User: A histidine flanked by threonines stands out in a loop of my target, an Imm33 domain-containing immunity protein from Microbacteriaceae. How does this nanobody meet it?

The target sequence is MDGELTVGASLSLIGGAWSWPVHGLRHPPTTHTTGWYLWTGELSDADDFFLPWHLSHVLERLPLLGRVLESPPGSRFVVAPGYEDVWHDPSLSDV

The starting nanobody is QVQLQESGGGLVQAGGSLRLSCAASGNLSEFDILGWYRQAPGKERELVASILGGLMKKYADSVKGRFTISRDNAKNTVYLQMNSLKPEDTAVYYCAAGYLDLVTTRWYLEEGYDYWGQGTQVTVSS

Folding the sequences together gives this model.
């Protein structure tokens, strides 16, 4: 059940042809979504930029994210090997 | 039993804008999927826009760049901002809500919505 919770992830990240850093932001969750949105490279507002991806698959691919993904709604991060920045973005509470 | 009620429809000139609202009687924050559909006379009901969570969105090709779906959990409301309206956008617009049940990547399909509103008429004059 928990492994079936969903994040939004950019196609670049899902496809495996990406590079660090990984960015994240967290909106309020819904019944089956975590509220997490994860991407690499430049953030885009294109309609299909984020696609649904199971949390279990994220953690399999990117175990480095395990701790930061526990951060509460309103959190943002930038993560790479040896680097972690997590902060609060109040604009995310408007979603 | 959740009830959905659309508002904000009406008559508008081509090139104009409208914002549709959909109020839920239940807690909107629990729904994974929210959407807007429309049906013009003599046509089948078609997807306009869907949102999964807060940022996973799907739009019909005919409205991309002109329409924006959004949700406001604090106001218990989902919106459709419609800009650059055309006579072809004339239809009854329906709000819908549902839960994610993923065995497919096509989460926005009509059968994924459990609750539907009664519709609001949008008429775009030339």
């Amino acid at each position: 059940m928990d492994g079936e919770l969903t994040v939004g992830a950019s196609l670049s990240l899902i496809g495996g042809a990406w590079s660090w850093p990984v960015h994240g932001l967290r909106h309020p969750p819904t019944t089956h979504t975590t509220g997490w949105y994860l991407w690499t490279g430049e953030l885009s507002d294109a309609d299909d930029f984020f696609l649904p991806w199971h949390l279990s698959h994220v953690l399999e691919r990117l175990p480095l994210l395990g701790r930061v993904l526990e951060s509460p709604p309103g959190s943002r991060f930038v993560v790479a090997p040896g680097y972690e920045d997590v902060w609060h973005d109040p604009s995310l509470s408007d979603v | 039993q959740v009830q959905l009620q659309e508002s904000g429809g009406g008559l508008v000139q081509a090139g104009g804008s409208l914002r549709l609202s959909c109020a839920a009687s239940g807690n909107l924050s629990e729904f994974d999927i929210l959407g807007w559909y429309r049906q013009a006379p003599g046509k089948e009901r078609e997807l306009v826009a869907s949102i999964l969570g807060g940022l996973m969105k799907k739009y019909a090709d005919s409205v991309k760049g002109r329409f924006t779906i959004s949700r406001d959990n604090a106001k218990n409301t989902v919106y459709l901002q419609m800009n650059s309206l055309k006579p072809e956008d004339t239809a009854v617009y329906y709000c819908a809500a549902g839960y994610l049940d993923l065995v497919t990547t096509r989460w926005y399909l009509e059968e994924g919505y459990d609750y539907w509103g009664q519709g609001t008429q949008v008429t775009v004059s030339s």

Reply: That is the target's His32. The nanobody's Asp32, in CDR1, hydrogen-bonds to it and its neighbours. CDR2 lies against the target's Tyr37, Phe50 and Pro52, while CDR3 reaches Thr6, His32, Pro52 and His54. Numbering is sequential along each chain, not an antibody scheme.

Structures and outcomes are computed, not measured, with each mutation's effect deduced from how a model judges the interface. Each candidate is compared with the baseline, the best design so far.

User: What happens with Phe31 to His in CDR1 and Leu100 to Arg in CDR3?

Reply: The candidate ranks far worse. Phe31 only grazes the target's Thr30, while Leu100 rests on its Thr6. The model cannot place the mutant reliably. A charge replacing that nonpolar contact may be responsible, but the mutations cannot be separated.

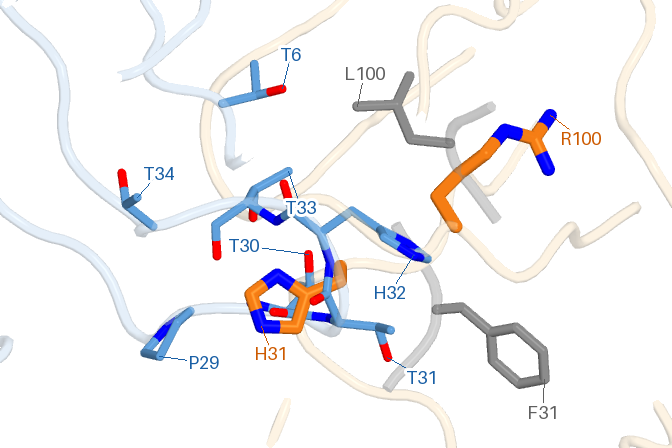
Phe31 to His and Leu100 to Arg, laid onto the earlier pose near target Thr6, Thr30 and His32, with old side chains gray, new ones orange and target residues blue. Each close-up shows one of several predicted models, with close polar atoms joined by dashes; the text goes by what most predictions agree on, which may be fewer bonds.

User: And Asp32 to Leu, with Tyr59 to Val in CDR2?

Reply: This pair is predicted to bind much more weakly, and no dependable pose emerges. Leucine's side chain cannot make Asp32's hydrogen bonds to the target's Thr30, Thr31 and His32. Valine is also much shorter than Tyr59, which leans on the target's Asp47. Either loss could matter.

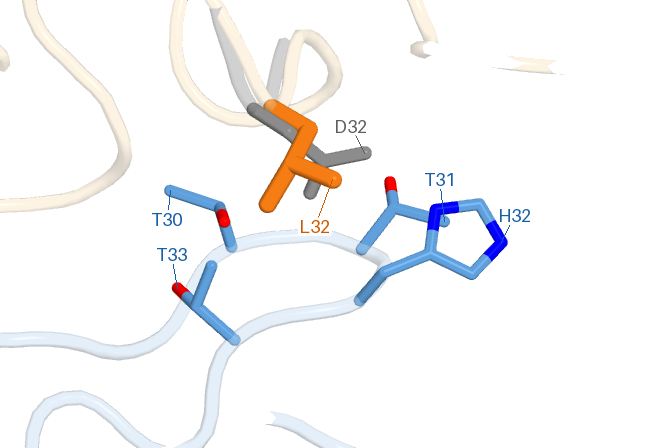
Asp32 to Leu, laid onto the earlier pose beside target Thr30 through Thr33.

User: How about Gly53 to Arg in CDR2, with Leu100 to Val?

Reply: The predicted effect is strongly negative, leaving the pose uncertain. Gly53 skims the target's Thr33 and Tyr37, where arginine may find no room. Valine could also fall short of the target's Thr6.

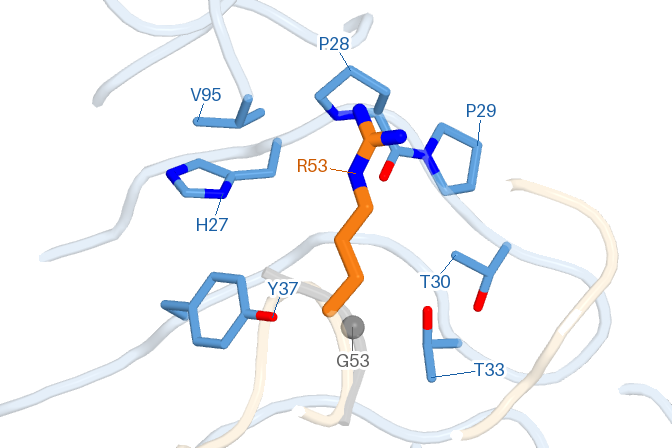
Gly53 to Arg, laid onto the earlier pose near target His27, Thr33 and Tyr37.

User: What does Leu102 to Glu do in CDR3?

Reply: It ranks about the same, so the baseline stays. Leu102 lies against the target's Pro52 and His54, whereas glutamate finds no lasting partner. The nanobody's Val103 moves onto the target's Pro52, Trp53 and His54, which may compensate.

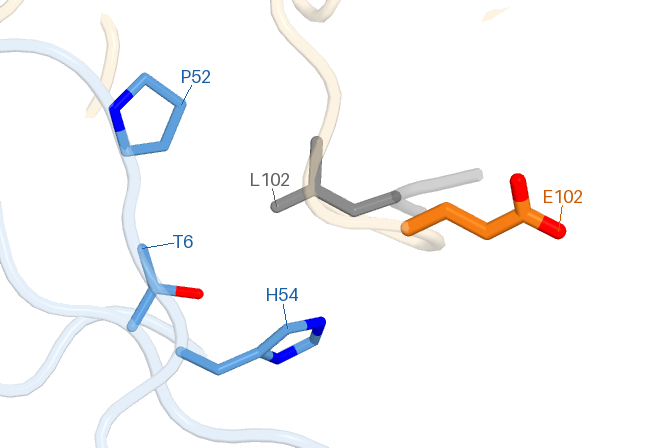
Leu102 to Glu, with target Thr6, Pro52 and His54.

User: What about Leu52 to Ile and Leu55 to Asn, both in CDR2?

Reply: By the model, this candidate is far less likely to bind, and its placement is unresolved. Leu52 sits against the target's Thr33 and Pro52, and Leu55 against its His27 and Tyr37. Isoleucine branches closer to the backbone and asparagine is polar, so either might spoil the fit.

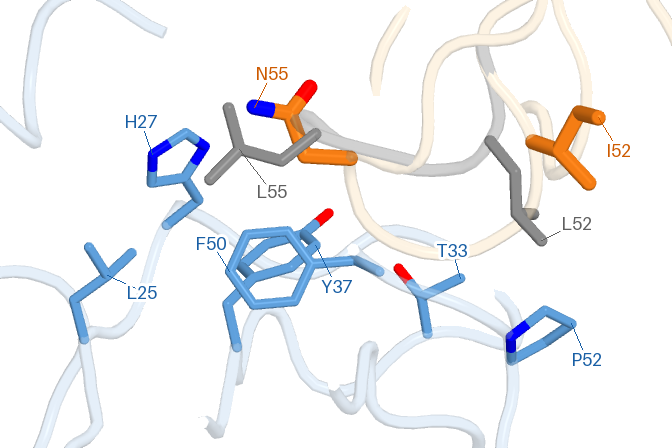
Leu52 to Ile and Leu55 to Asn, laid onto the earlier pose by target His27, Thr33, Tyr37 and Pro52.

User: And Lys58 to His in CDR2?

Reply: This ranks better and becomes the baseline. Neither side chain touches the target consistently at this stage, so the contacts do not explain the gain.

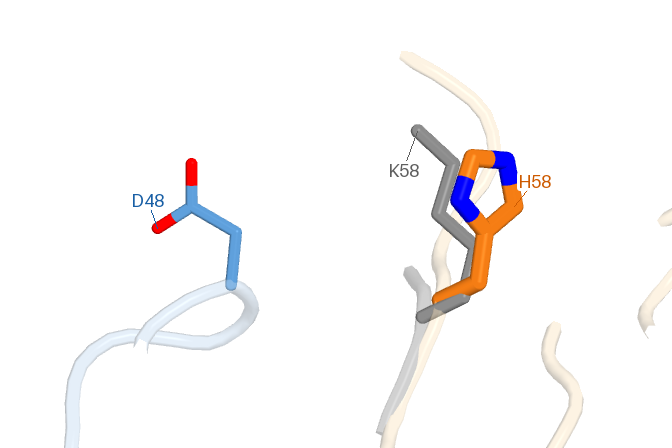
Lys58 to His, with target Asp48.

User: How does Trp107 to Val in CDR3 fare?

Reply: It is predicted to bind more weakly. The broad tryptophan ring rests on the target's Pro52, and valine loses that contact, presumably for lack of reach. New packing elsewhere, against the target's Glu4, Val7 and Thr31, apparently does not make up for it.

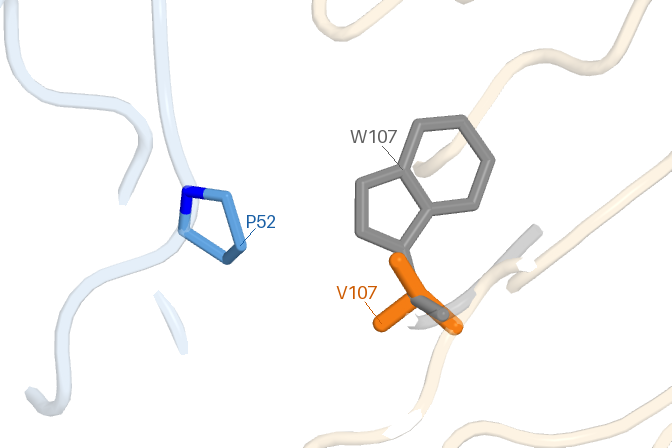
Trp107 to Val, with target Pro52.

User: What of Glu30 to Asp and Phe31 to Ile in CDR1?

Reply: The predicted effect is positive, and both join His58 in the baseline. Asp30 keeps the backbone hydrogen bonds to the target's Thr31, and Ile31 just brushes its Thr30, as phenylalanine does.

The differences lie elsewhere. The nanobody's Met56 trades target Leu51 for Val7, and its Leu102 gains target His32 while its Tyr99 loses it. Smaller side chains may let the loops settle differently, though neither mutation can be credited alone.

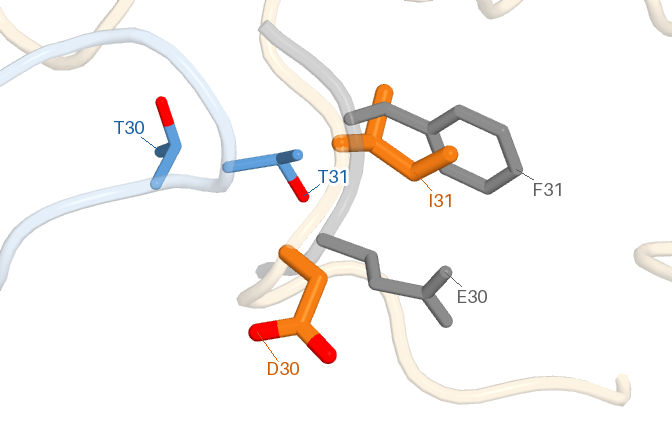
Glu30 to Asp and Phe31 to Ile, with target Thr30 and Thr31.

User: And Leu52 to Met by itself?

Reply: It ranks far worse. Methionine meets the same target residues, Thr33 and Pro52, so the contacts offer no explanation. The spot may need leucine's particular shape as well as its hydrophobicity.

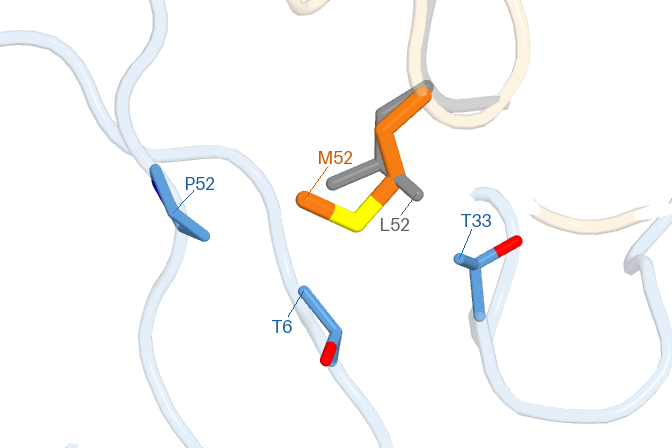
Leu52 to Met, with target Thr6, Thr33 and Pro52.

User: What about Asp32 to Asn with Leu102 to Gln?

Reply: The model makes binding much less likely and settles on no clear pose. Asparagine swaps a carboxylate oxygen for a hydrogen-bond donor, which may suit the backbone NH groups of the target's Thr31 and His32 poorly. Glutamine also makes Leu102's contact with that histidine polar, so the cause is ambiguous.

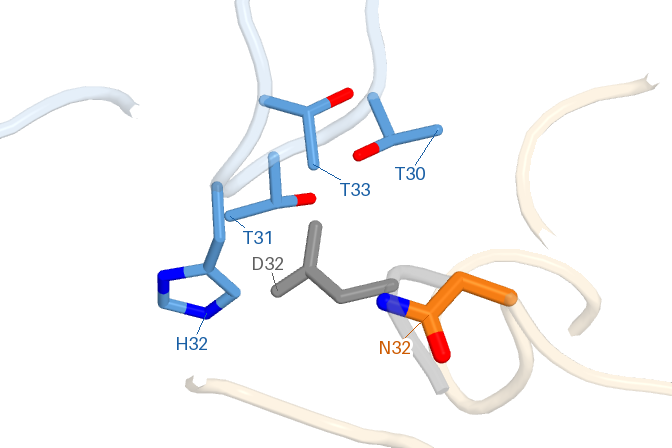
Asp32 to Asn, with target Thr30 through Thr33.

User: How does Gly53 to His do on its own?

Reply: Predicted binding is far weaker, with no trustworthy pose. Gly53 lies just off the target's Thr30, Thr33 and Tyr37. As this mutation comes alone, it suggests that the gap cannot take a ring, or that the turn needs glycine's backbone freedom.

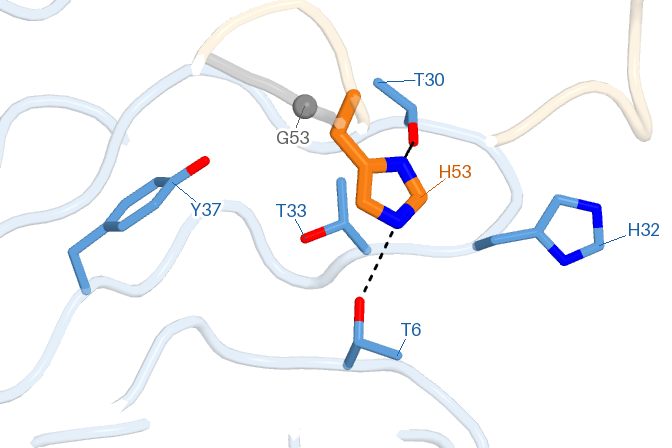
Gly53 to His, with target Thr30, Thr33 and Tyr37.

User: And Leu109 to Gly with Gly112 to Ser, in CDR3?

Reply: This candidate is predicted to bind more tightly, and both mutations enter the baseline. Neither position holds on to the target before or after, so the effect is probably indirect, perhaps through the shape of CDR3.

The nanobody's Lys57 now forms a backbone hydrogen bond with the target's Asp48, and His58 hydrogen-bonds to that aspartate too. Met56 regains the target's Leu51, while Leu100 stops packing against its His32.

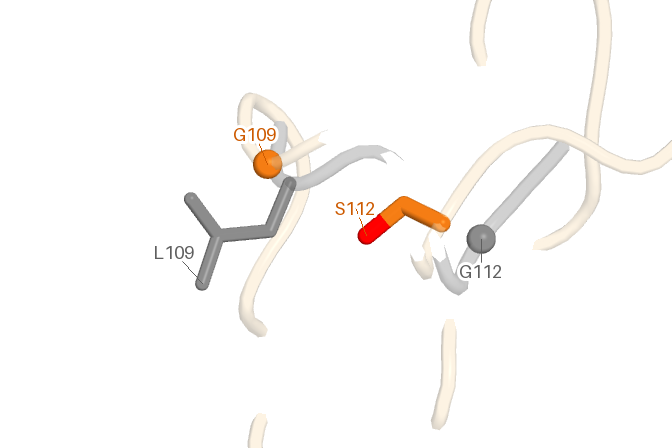
Leu109 to Gly and Gly112 to Ser, with no target residue close enough to draw.

User: What happens with His58 back to Lys, plus Leu102 to Tyr?

Reply: The predicted effect is strongly negative. Despite its positive charge, lysine does not keep His58's hold on the target's Asp48, and Tyr59 loses its backbone hydrogen bond to target Asp47. Tyr102 retains the target's Glu4, His32 and a backbone bond to His54, but drops Leu5. The earlier preference for histidine over lysine fits, though tyrosine may add to the cost.

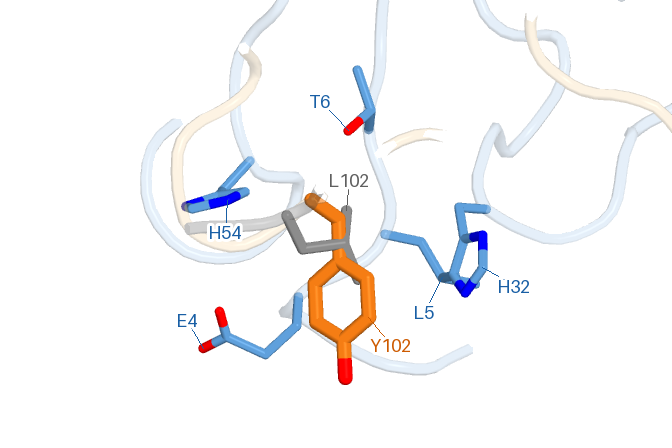
Leu102 to Tyr, with target Glu4, Leu5, His32 and His54.

User: How about Ser29 to Gly in CDR1, with Gly53 to Tyr?

Reply: It ranks far worse and yields no convincing pose. Ser29 has only glancing contact with the target's Pro29 and Thr30. Tyrosine, like histidine before it, probably crowds the space by the target's Thr33 and Tyr37, although a looser CDR1 could contribute.

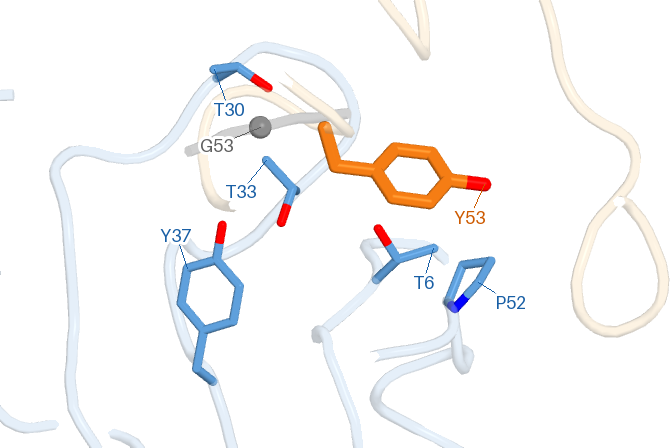
Gly53 to Tyr, with target Thr30, Thr33 and Tyr37.

User: And Leu52 to Asp with Leu55 to Phe?

Reply: Binding is far less likely by the model, which cannot position this candidate with confidence. Aspartate would bury a charge against the target's Thr33 and Pro52. Phenylalanine may be too bulky for Leu55's place among the target's His27, Tyr37 and Phe50.

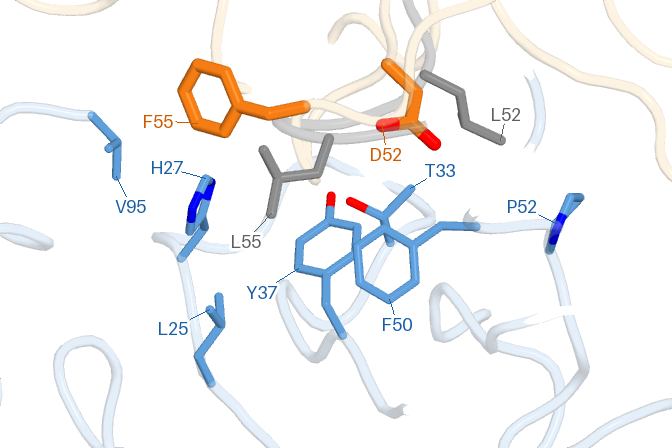
Leu52 to Asp and Leu55 to Phe, laid onto the earlier pose near target His27, Thr33, Tyr37, Phe50 and Pro52.

User: What about Leu55 to Met with His58 to Tyr?

Reply: The pair ranks worse. Met55 preserves leucine's contacts, including the backbone hydrogen bond to the target's Tyr37. Tyr58, however, gives up the target's Asp48 and only grazes Asp47. That aspartate also loses Tyr59's backbone bond and its packing with the nanobody's framework Lys64. This points toward position 58 without proving it.

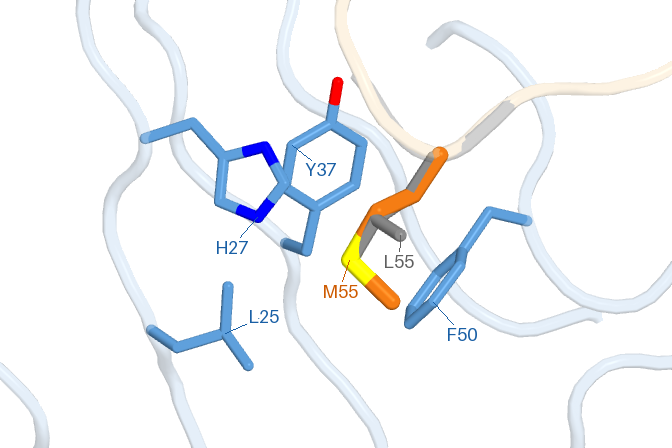
Leu55 to Met, with target Leu25, His27, Tyr37 and Phe50.

User: And Met56 to Leu in CDR2, with Tyr59 to Thr?

Reply: Much weaker binding is predicted, and the pose is indeterminate. Met56 nestles among the target's Val7, Gly8, Tyr37, Phe50, Leu51 and Pro52, where branched leucine may not fit as a flexible chain does. Threonine also removes the ring that lies on the target's Asp47.

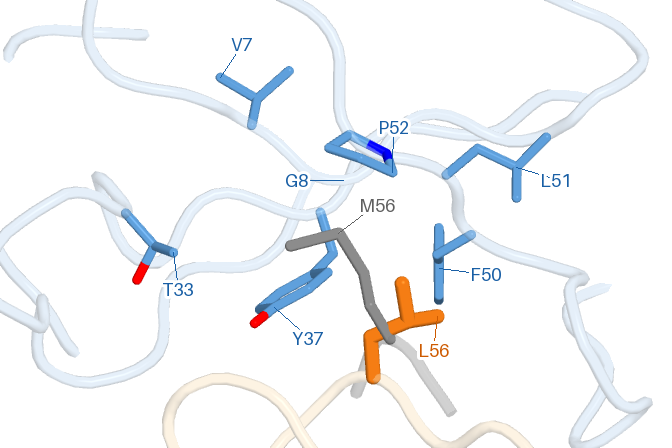
Met56 to Leu, laid onto the earlier pose among target Val7, Gly8, Tyr37, Phe50, Leu51 and Pro52.

User: How does Leu52 to His with Leu100 to Ala fare?

Reply: It ranks far worse, without a reliable pose. Histidine brings a polar ring to the target's Thr33 and Pro52, where even methionine fares poorly. Alanine removes most of the side chain resting on the target's Thr6. Both are plausible causes.

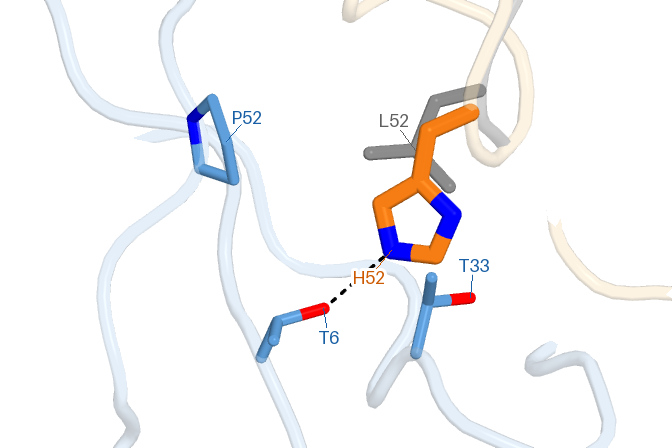
Leu52 to His, with target Thr6, Thr33 and Pro52.

User: What about His58 to Asn with Leu100 to Trp?

Reply: The predicted effect is negative. Trp100 keeps the backbone hydrogen bond to the target's His32, hydrogen-bonds to its Thr6 and reaches its Pro52. But Asn58 lets go of the target, and Lys57, Tyr59 and Lys64 lose interactions with its Asp47 and Asp48. Those losses may outweigh anything tryptophan adds.

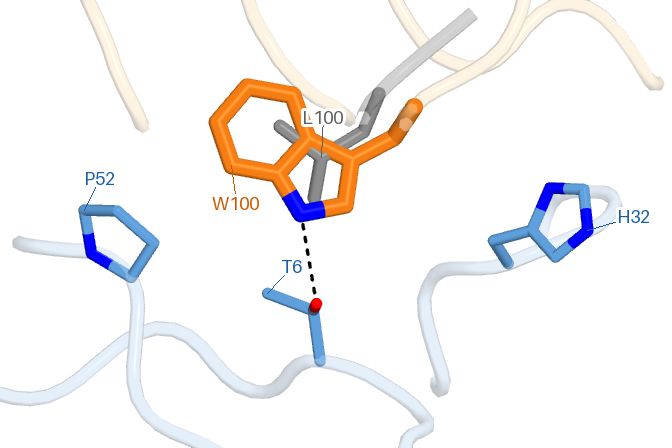
Leu100 to Trp, with target Thr6, His32 and Pro52.

User: Which design comes out best, and what does this target want?

Reply: The best carries Glu30 to Asp, Phe31 to Ile, Lys58 to His, Leu109 to Gly and Gly112 to Ser. It ranks far better than the start, and its predicted interface is confident.

Its sequence is QVQLQESGGGLVQAGGSLRLSCAASGNLSDIDILGWYRQAPGKERELVASILGGLMKHYADSVKGRFTISRDNAKNTVYLQMNSLKPEDTAVYYCAAGYLDLVTTRWYGEESYDYWGQGTQVTVSS

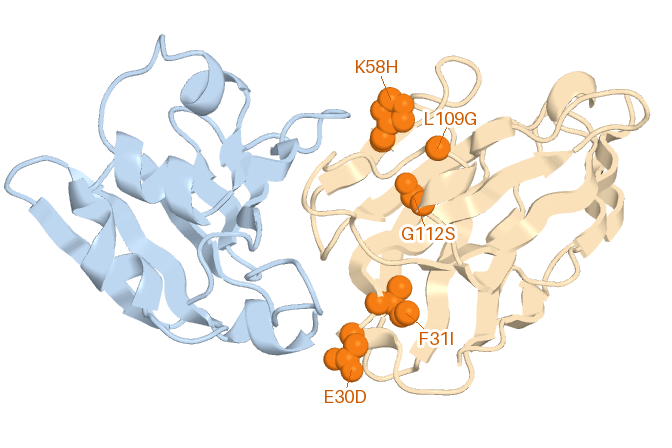
The whole final complex, with the target pale blue, the nanobody pale orange and side chains that differ from the start as orange spheres.

The predictions favor a closely fitted, mostly nonpolar CDR2: Leu52 against the target's Thr33 and Pro52, glycine at 53, and Leu55 and flexible Met56 around its Tyr37 and Phe50. Polar contacts flank this core. The nanobody's Asp32 and the backbone of Asp30 engage the target's Thr30 to His32 loop, while His58, Tyr59 and Lys64 meet its Asp47 and Asp48, with Lys64 forming a salt bridge to Asp47.

In CDR3, the model favors keeping Leu100 by the target's Thr6 and tryptophan over valine at 107, although Trp107's contact with target Pro52 is absent from the final pose. Position 102 tolerates glutamate in the starting design.

The evidence is firmest for nanobody positions 52, 53, 58 and 107, where single mutations isolate an effect. Support for Asp32, Leu55, Met56, Tyr59 and Leu100 comes from paired changes. The predictions argue against bulk at 53, replacing Leu52 even with a similar residue, and giving up the hydrogen bonds to the target's His32 loop or Asp48.